# Substitutions in a minibinder against RsmD

The target is the 16S rRNA (guanine(966)-N(2))-methyltransferase RsmD.

Target sequence: MTRIIGGNVGGRRIQAPPGGSTRPTSDRVREALFSALESQLGTLAGRRFLDLYAGSGAVGLEARSRGAATVTLVEQDRAVAGLIRGNCRSLGLSNVTVVQQAVERWAGRPSGDVAFDAVFADPPYLVAADVVAAVLVTLAEHGHLAPAALMVLERSRRDPAWTWPQGFRELRARRYGETMLWYGLAP

Starting binder: NLQQVERQLEQLRQRLRQLVRQAGRNPDDYHFNLGVRPQAPDEEGDDGDGNLLLGAAPRNPRDTPAPLLDQLYDEIDAFKKEFREQRRRQQQQ

Modelled complex:
């Protein structure tokens, strides 16, 4: 069982998919992530947050609990997307949008004048680095990313070093056991 | 030396604030996180910048032009580059 760590619904538990990713974001890594996001941005208040490859939604729902103005979670799997929606109802969270679609297809849709200020991506092992890079470029090209949007990519320590695509600015990388968080900025 | 690092970070802060003013904006509408971040027990940091955590963000993300953000981060990147060079020289002594 996964829990929300902080914010308005901190301490509340959420349901996670059975047999999901072999490296789900742990409570420790999620805590470090949000400490970094809040330090970089000053606050999540007023910010629009995007959770790509959302899984249980732990990261996106954490962002909402900590005050993000809106959160969009993109998850391809119908059962998992349903589970995220159930978690939202259980927590009583509003301003959360769950999109059941492949991230690669969703990124190519028009933004509808919604530009995200912070993006977290935890792609499954099968998604190649080139595909992830293409998704990020597509998001930028289709207006999904605010200027200098804070980008965070979760990878395995065992993966080759991540390189941000052209136009993105590298900030830093941090390792927590087998997990790497790569931080960057959108064009 | 912490005192030297703190002086350098204050100089960076003043440069960033001036860039905001030159763009016709109020520096108090910006969050500048300029510091050295302690490493968590199970965290491994980037050795290149000595655990610097340098960030700039508008308090209202809807009101800031992209060129200003680029200027702020160009200045931050220049500072990081100089800081890495300075540390490398000191380690060679």
């Amino acid at each position: 069982m996964t829990r929300i760590i902080g914010g308005n619904v901190g301490g509340r538990r959420i349901q996670a998919p059975p047999g999901g990713s072999t490296r789900p974001t742990s409570d420790r890594v999620r805590e470090a992530l949000f400490s970094a996001l809040e330090s970089q941005l000053g606050t999540l208040a007023g910010r629009r947050f995007l959770d790509l490859y959302a899984g249980s939604g732990a990261v996106g729902l954490e962002a909402r609990s900590r005050g993000a103005a809106t959160v969009t979670l993109v998850e391809q799997d119908r059962a998992v997307a349903g589970l995220i929606r159930g978690n939202c109802r259980s927590l009583g969270l509003s301003n959360v949008t769950v999109v059941q679609q492949a991230v690669e297809r969703w990124a190519g849709r028009p933004s509808g004048d919604v530009a995200f200020d912070a993006v977290f991506a935890d792609p499954p092992y099968l998604v190649a680095a080139d595909v992830v890079a293409a998704v990020l470029v597509t998001l930028a090209e289709h207006g999904h990313l605010a200027p200098a949007a804070l980008m965070v990519l979760e990878r395995s320590r065992r993966d080759p070093a991540w390189t941000w695509p052209q136009g993105f600015r590298e900030l830093r990388a941090r390792r927590y056991g087998e997990t790497m968080l790569w931080y960057g900025l959108a064009p | 030396n912490l005192q030297q690092v703190e002086r350098q970070l204050e100089q960076l802060r003043q440069r960033l604030r001036q860039l905001v003013r030159q763009a016709g904006r109020n520096p108090d509408d910006y969050h500048f996180n300029l510091g050295v971040r302690p490493q968590a027990p199970d965290e491994e940091g980037d050795d290149g910048d000595g655990n610097l955590l340098l960030g700039a963000a508008p308090r209202n993300p809807r009101d800031t032009p992209a060129p200003l953000l680029d200027q702020l981060y160009d200045e931050i990147d220049a500072f990081k580059k100089e800081f890495r060079e300075q540390r490398r020289r000191q380690q060679q002594q």

All structures and outcomes here are computational predictions, not experimental measurements.

## The binder's strands, second helix and nearby loops

Step 1 makes H31K and G50D in the starting binder, the initial template. H31, in the first strand, hydrogen-bonds to the backbone of target S39 and rests against target L41 and G42; loop residue G50 has no lasting contact. The variant ranks far lower. It cannot be placed reliably on the target, leaving the cause open.

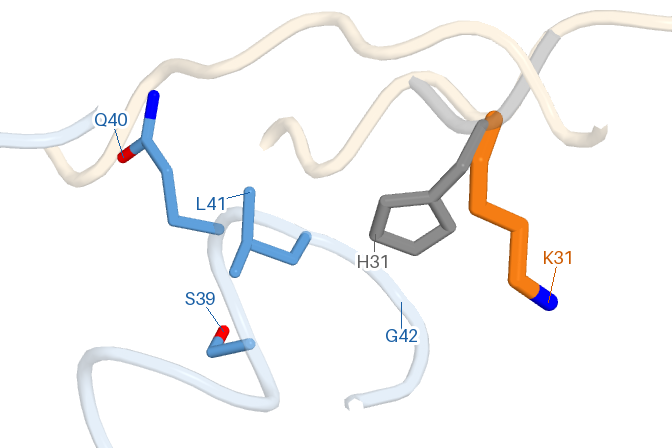
H31K, overlaid on the template's pose near target S39, Q40, L41 and G42, with the old side chain gray, the new one orange and target residues blue. In every panel, a dashed line is a polar contact in that particular model; the discussion ignores those that don't recur across predictions.

Step 2 pairs N51R, at a loop position without a steady partner, with L69V in the second helix, where leucine lies against target P147 and A148. The pair is predicted to be damaging, and no dependable complex emerges. The shorter valine may fall short of that nonpolar patch, though the added arginine could also be responsible.

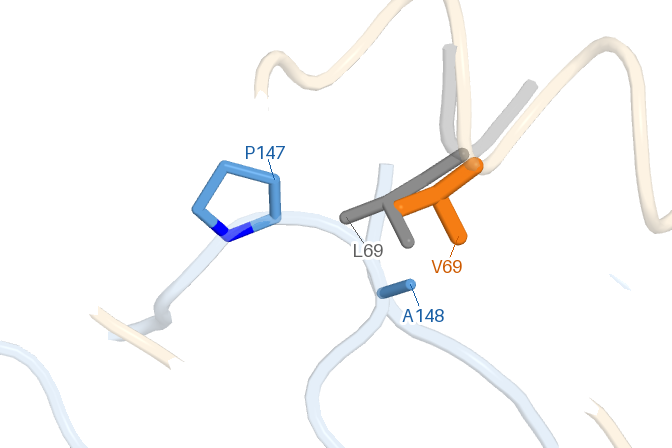
L69V beside target P147 and A148.

Step 3 tries H31F, at the contact with target S39, L41 and G42, together with E44K. Loop residue E44 meets target R175 through packing, a salt bridge and a hydrogen bond between backbones. The substitutions are predicted to be tolerated, ranking about level with the template, which is kept. F31 loses the hydrogen bond and settles against target G42 and T43, while K44 keeps the packing and backbone bond. The salt bridge thus seems dispensable, unless the phenylalanine offsets its loss.

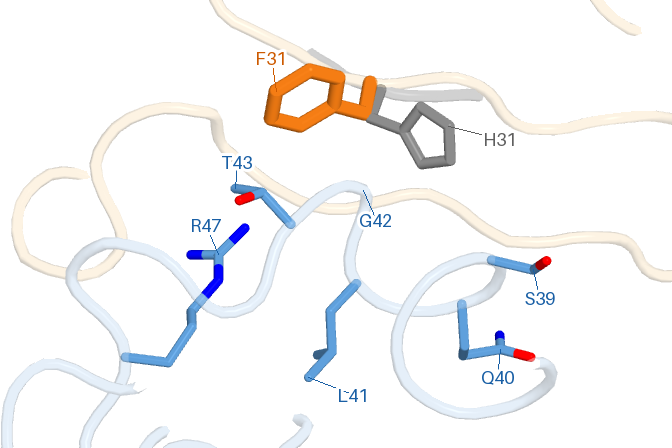
H31F with target S39 through T43 and R47.

In step 4, A56P changes a second-strand residue that grazes target Q40, and D74E lengthens a helix residue salt-bridged to target R169. The result ranks far lower and has no trustworthy pose. Proline lacks an amide hydrogen and often disrupts strands, making it a plausible but unproven cause.

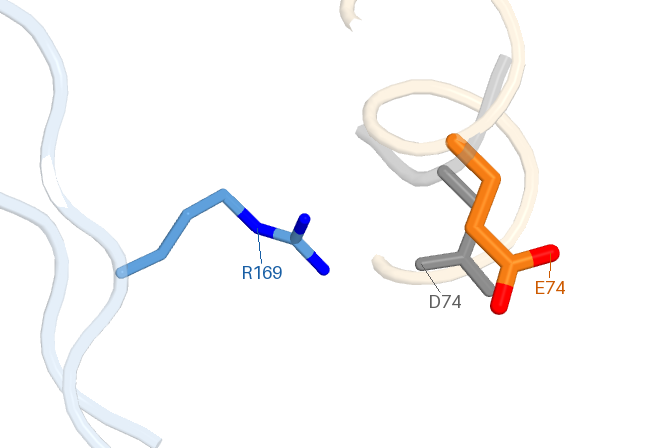
D74E next to target R169.

Step 5 combines N33E and Y73M. First-strand N33 touches target S39 and hydrogen-bonds to its backbone and side chain. Helix residue Y73 hydrogen-bonds to target Q40 and leans on target R169 and L185. This combination is predicted to be very damaging. The binder's placement is uncertain, but chemistry suggests reasons: glutamate lacks asparagine's side-chain hydrogen-bond donor, and methionine has neither ring nor hydroxyl.

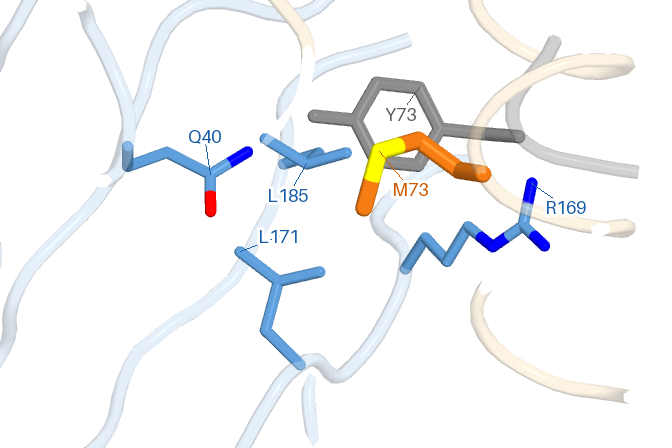
Y73M among target Q40, R169, L171 and L185.

Step 6 applies H31R to the histidine beside target S39 and Y73F to the tyrosine bonded to target Q40. The variant ranks far lower, without a reliable arrangement of the chains. Losing the hydroxyl may matter. So may a long, positive side chain at position 31, a feature shared with step 1.

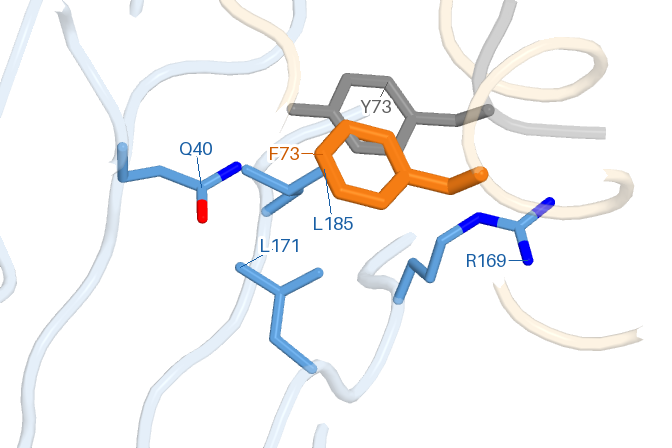
Y73F with target Q40, R169, L171 and L185.

Step 7 introduces R37F and A57D. Loop residue R37 sits near the similarly charged target R174, and second-strand A57 touches target L41. Together the substitutions are predicted to be strongly damaging, and no clear pose results. Placing aspartate against leucine could cost more than is gained by relieving the charge repulsion.

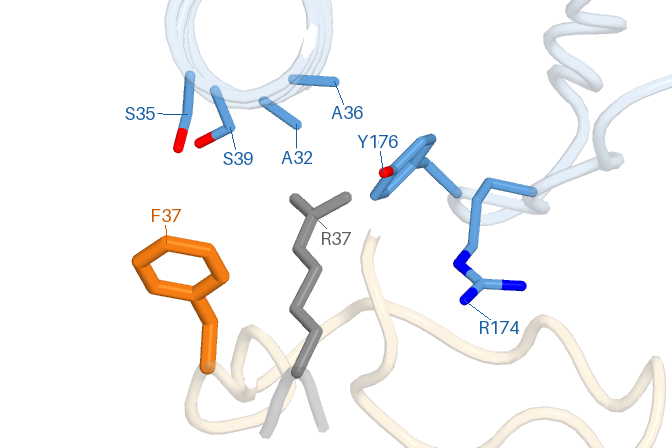
R37F near target S35, S39, R174 and Y176.

## The acidic loop facing target R174

Step 8 shortens neighboring side chains with E43G and E44D. E43 lies against target R174 and Y176 and pairs with the arginine's charge, while E44 holds target R175. The design ranks far lower. Its contacts cannot be assigned, but lost packing and a more flexible loop are reasonable suspects.

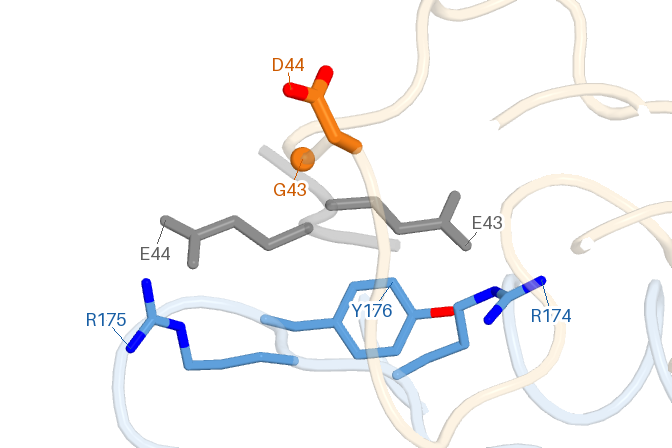
E43G and E44D, overlaid on the template's pose beside target R174, R175 and Y176.

Step 9 makes E43L and D74G, replacing acids that form salt bridges with target R174 and R169, respectively. The change is predicted to be highly damaging and leaves the binding geometry unresolved. Neither replacement can pair with arginine, and glycine may also loosen the helix.

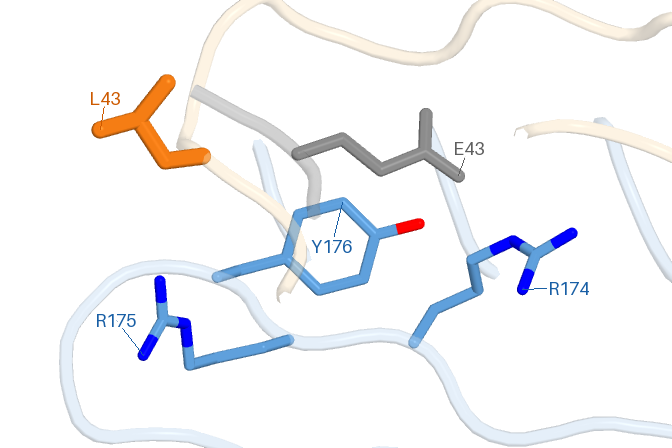
E43L facing target R174, R175 and Y176.

Step 10 brings in aromatic rings: E43W where glutamate meets target R174 and Y176, and A57Y where alanine meets target L41. This variant ranks far lower, with no credible placement. Either ring might crowd its site, and tryptophan gives up the negative charge.

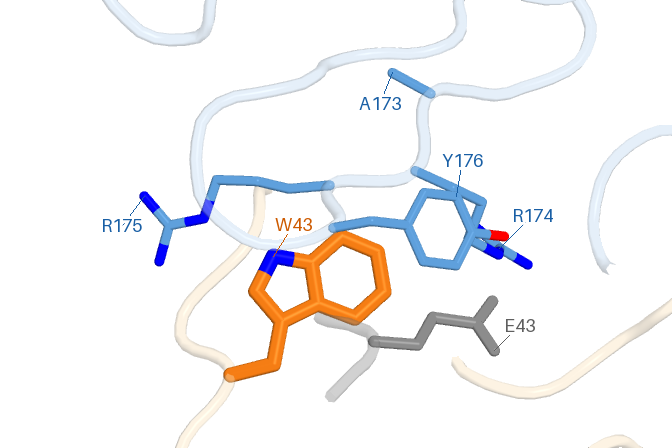
E43W, superimposed on the template's pose with target A173 through Y176.

In step 11, E43R reverses the charge facing target R174, and L53V trims a second-strand residue that brushes target S39, Q40 and R172. The pair is predicted to be severely damaging. No reliable structure is available, though repulsion between arginines would fit. Steps 8 to 11 all remove E43, which suggests that it matters, but each carries another substitution too.

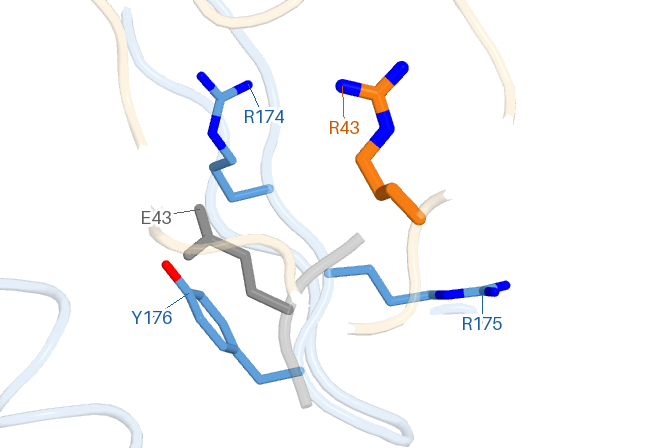
E43R, overlaid on the template's pose near target R174, R175 and Y176.

Step 12 makes D46Y and D49L, replacing loop aspartates that have no persistent target contact. The variant ranks far higher and becomes the template. Y46 nestles against target A173, M180 and W182, and its backbone hydrogen-bonds to that of A173; L49 finds no steady partner. Elsewhere, binder N33 now touches target Q40, binder E43 hydrogen-bonds to target Y176, and binder D70 forms a salt bridge with target R169. A ring covering a hydrophobic patch is the likeliest explanation, although removing negative charge may help and the substitutions are not tested separately.

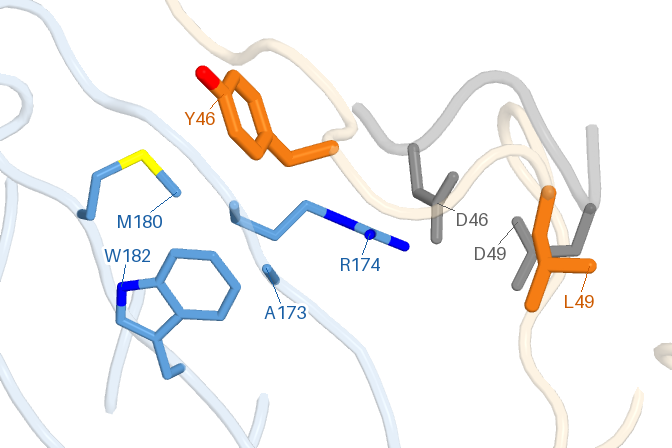
D46Y and D49L with target A173, R174, M180 and W182.

## Loop and helix contacts with the target's charged residues

Step 13 adds P61V and R62K to the template, which now carries Y46 and L49. In the loop after the second strand, P61 contacts target R47 and D117. R62 lies against target R48, despite their like charges, and forms a salt bridge with target D117. The result ranks far lower. V61 keeps proline's partners and binder D47 gains a hydrogen bond to the backbone of target A173, but K62 has no stable contact. Lysine apparently cannot stand in for arginine's flat guanidinium group here, and losing proline's rigidity may contribute.

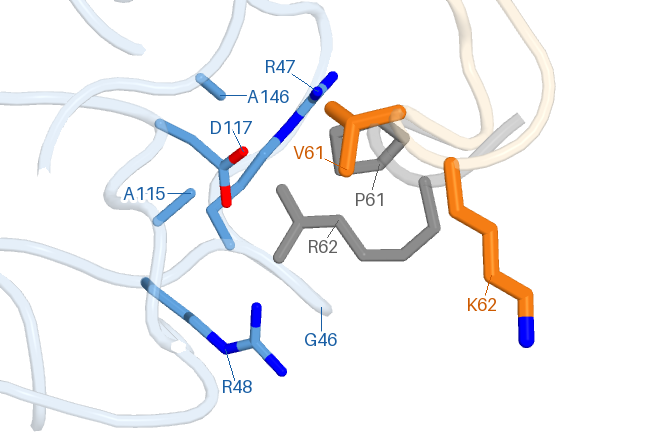
P61V and R62K near target R47, R48, A115 and D117.

Step 14 tests E43D and D70N. E43 packs against target R174 and Y176, with a salt bridge to the former and a hydrogen bond to the latter. Helix residue D70 engages target R169 through its charge and its backbone. These substitutions are predicted to be damaging. D43 retains only the salt bridge, and N70 only the backbone hydrogen bond. Binder E44 also loses its backbone bond to target R175, while binder N33 and D42 stop packing against target Q40 and R28, respectively. Glutamate's reach may therefore matter beyond its charge, though neutralizing position 70 could share the blame.

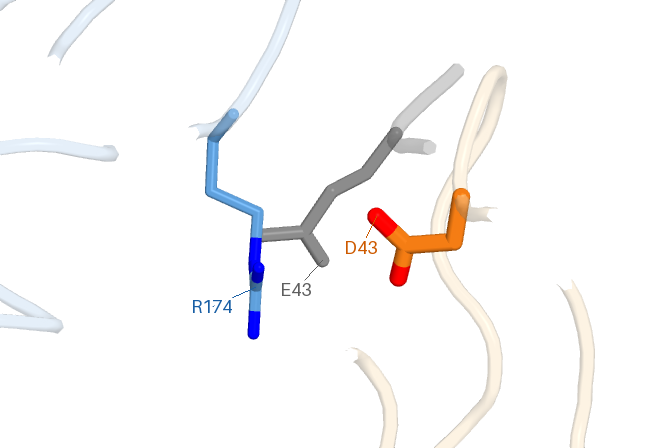
E43D beside target R174, with the template overlaid on the new pose.

Step 15 places leucines in the second helix through D77L and K80L. D77 forms a salt bridge with target R169, and K80 hydrogen-bonds to the backbone of target E170 and L171. Predicted to be advantageous together, both substitutions enter the template. L77 rests against target R169, while L80 only skims target L171. Binder H31 and A56 gain hydrogen bonds to the target backbone at G42 and Q40, respectively. Binder Y73 reaches target A148 as binder L69 leaves it, and binder N33 loses packing with target S39 and Q40. With binder D70 and D74 already pairing with target R169, nonpolar contact may serve better than another acid, but neither leucine can be credited alone.

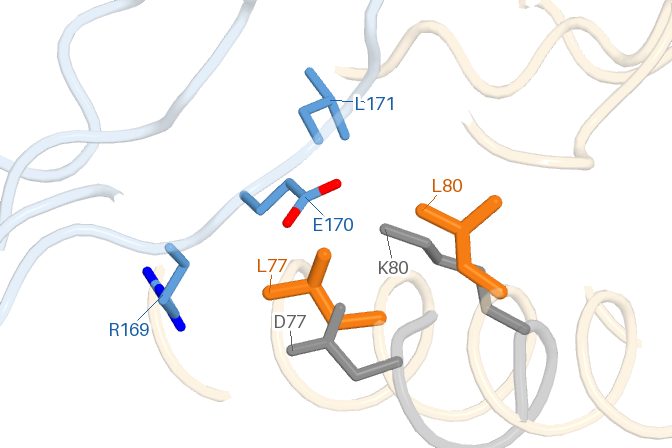
D77L and K80L alongside target R169, E170 and L171.

Step 16 combines R37E and Y73M. R37 is still near the positive charge of target R174, and Y73 now sits against target A148 and L185. The variant ranks far lower than the template. E37 forms no salt bridge and merely grazes target S35 and S39, while M73 keeps only target L185. Binder H31 loses its hydrogen bonds and its contact with target L41. Binder N33 and L53 gain packing against target S39, and the backbone of binder L52 bonds to target R174, evidently without compensating. Both variants containing Y73M fare poorly, hinting that the tyrosine matters, although neither isolates it.

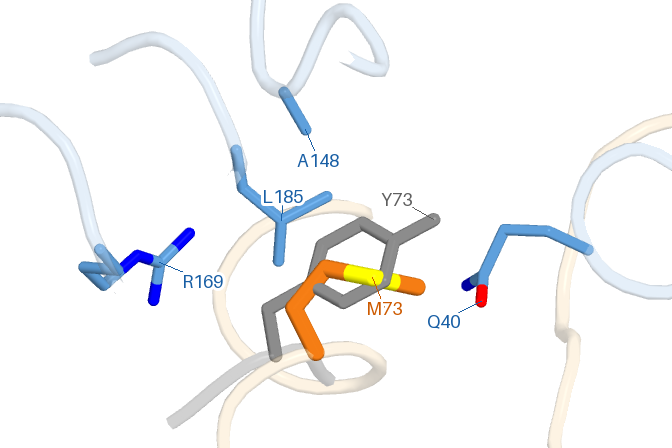
Y73M surrounded by target Q40, A148, R169 and L185.

## The whole interface

The best design is the template from step 15. It carries D46Y, D49L, D77L and K80L, ranks far higher than the starting binder and has a confidently predicted interface.

Final binder: NLQQVERQLEQLRQRLRQLVRQAGRNPDDYHFNLGVRPQAPDEEGYDGLGNLLLGAAPRNPRDTPAPLLDQLYDEILAFLKEFREQRRRQQQQ

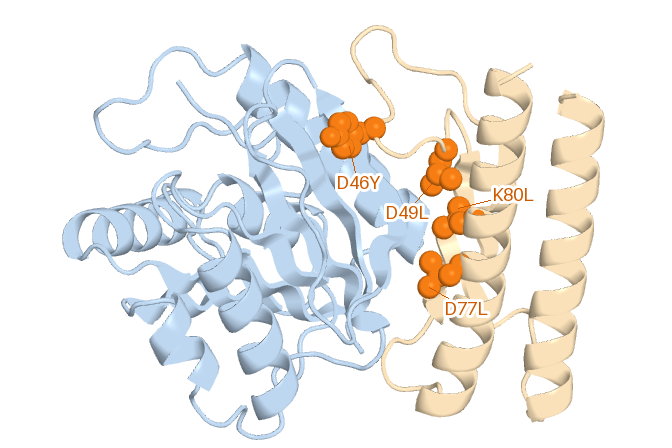
The final complex, with the target pale blue, the binder pale orange and side chains that differ from the start as orange spheres.

The predictions favor an aromatic residue at binder position 46, covering target A173, M180 and W182, within a loop that otherwise stays largely acidic. Binder D42, E44 and D47 pair with target R28, R175 and R174, respectively. Glutamate seems to suit position 43 for its packing and its hydrogen bond to target Y176, since its salt bridge is absent from the final model.

Along target S39 to G42, the models favor hydrogen-bonding side chains at binder positions 31 and 33, though phenylalanine at 31 is tolerated alongside E44K, and small residues at 56 and 57. Binder P61 and R62 are best retained against target R47, R48 and D117. In the second helix, the preferred arrangement surrounds target R169 with acids at 70 and 74 and leucine at 77, while binder L69 and Y73 cover target P147, A148 and L185.

The predictions argue against replacing binder E43, R62 or Y73, placing lysine or arginine at 31, and introducing proline, charge or bulk at the second strand's alanines. Because every substitution comes paired with another, each preference for a single position remains an inference.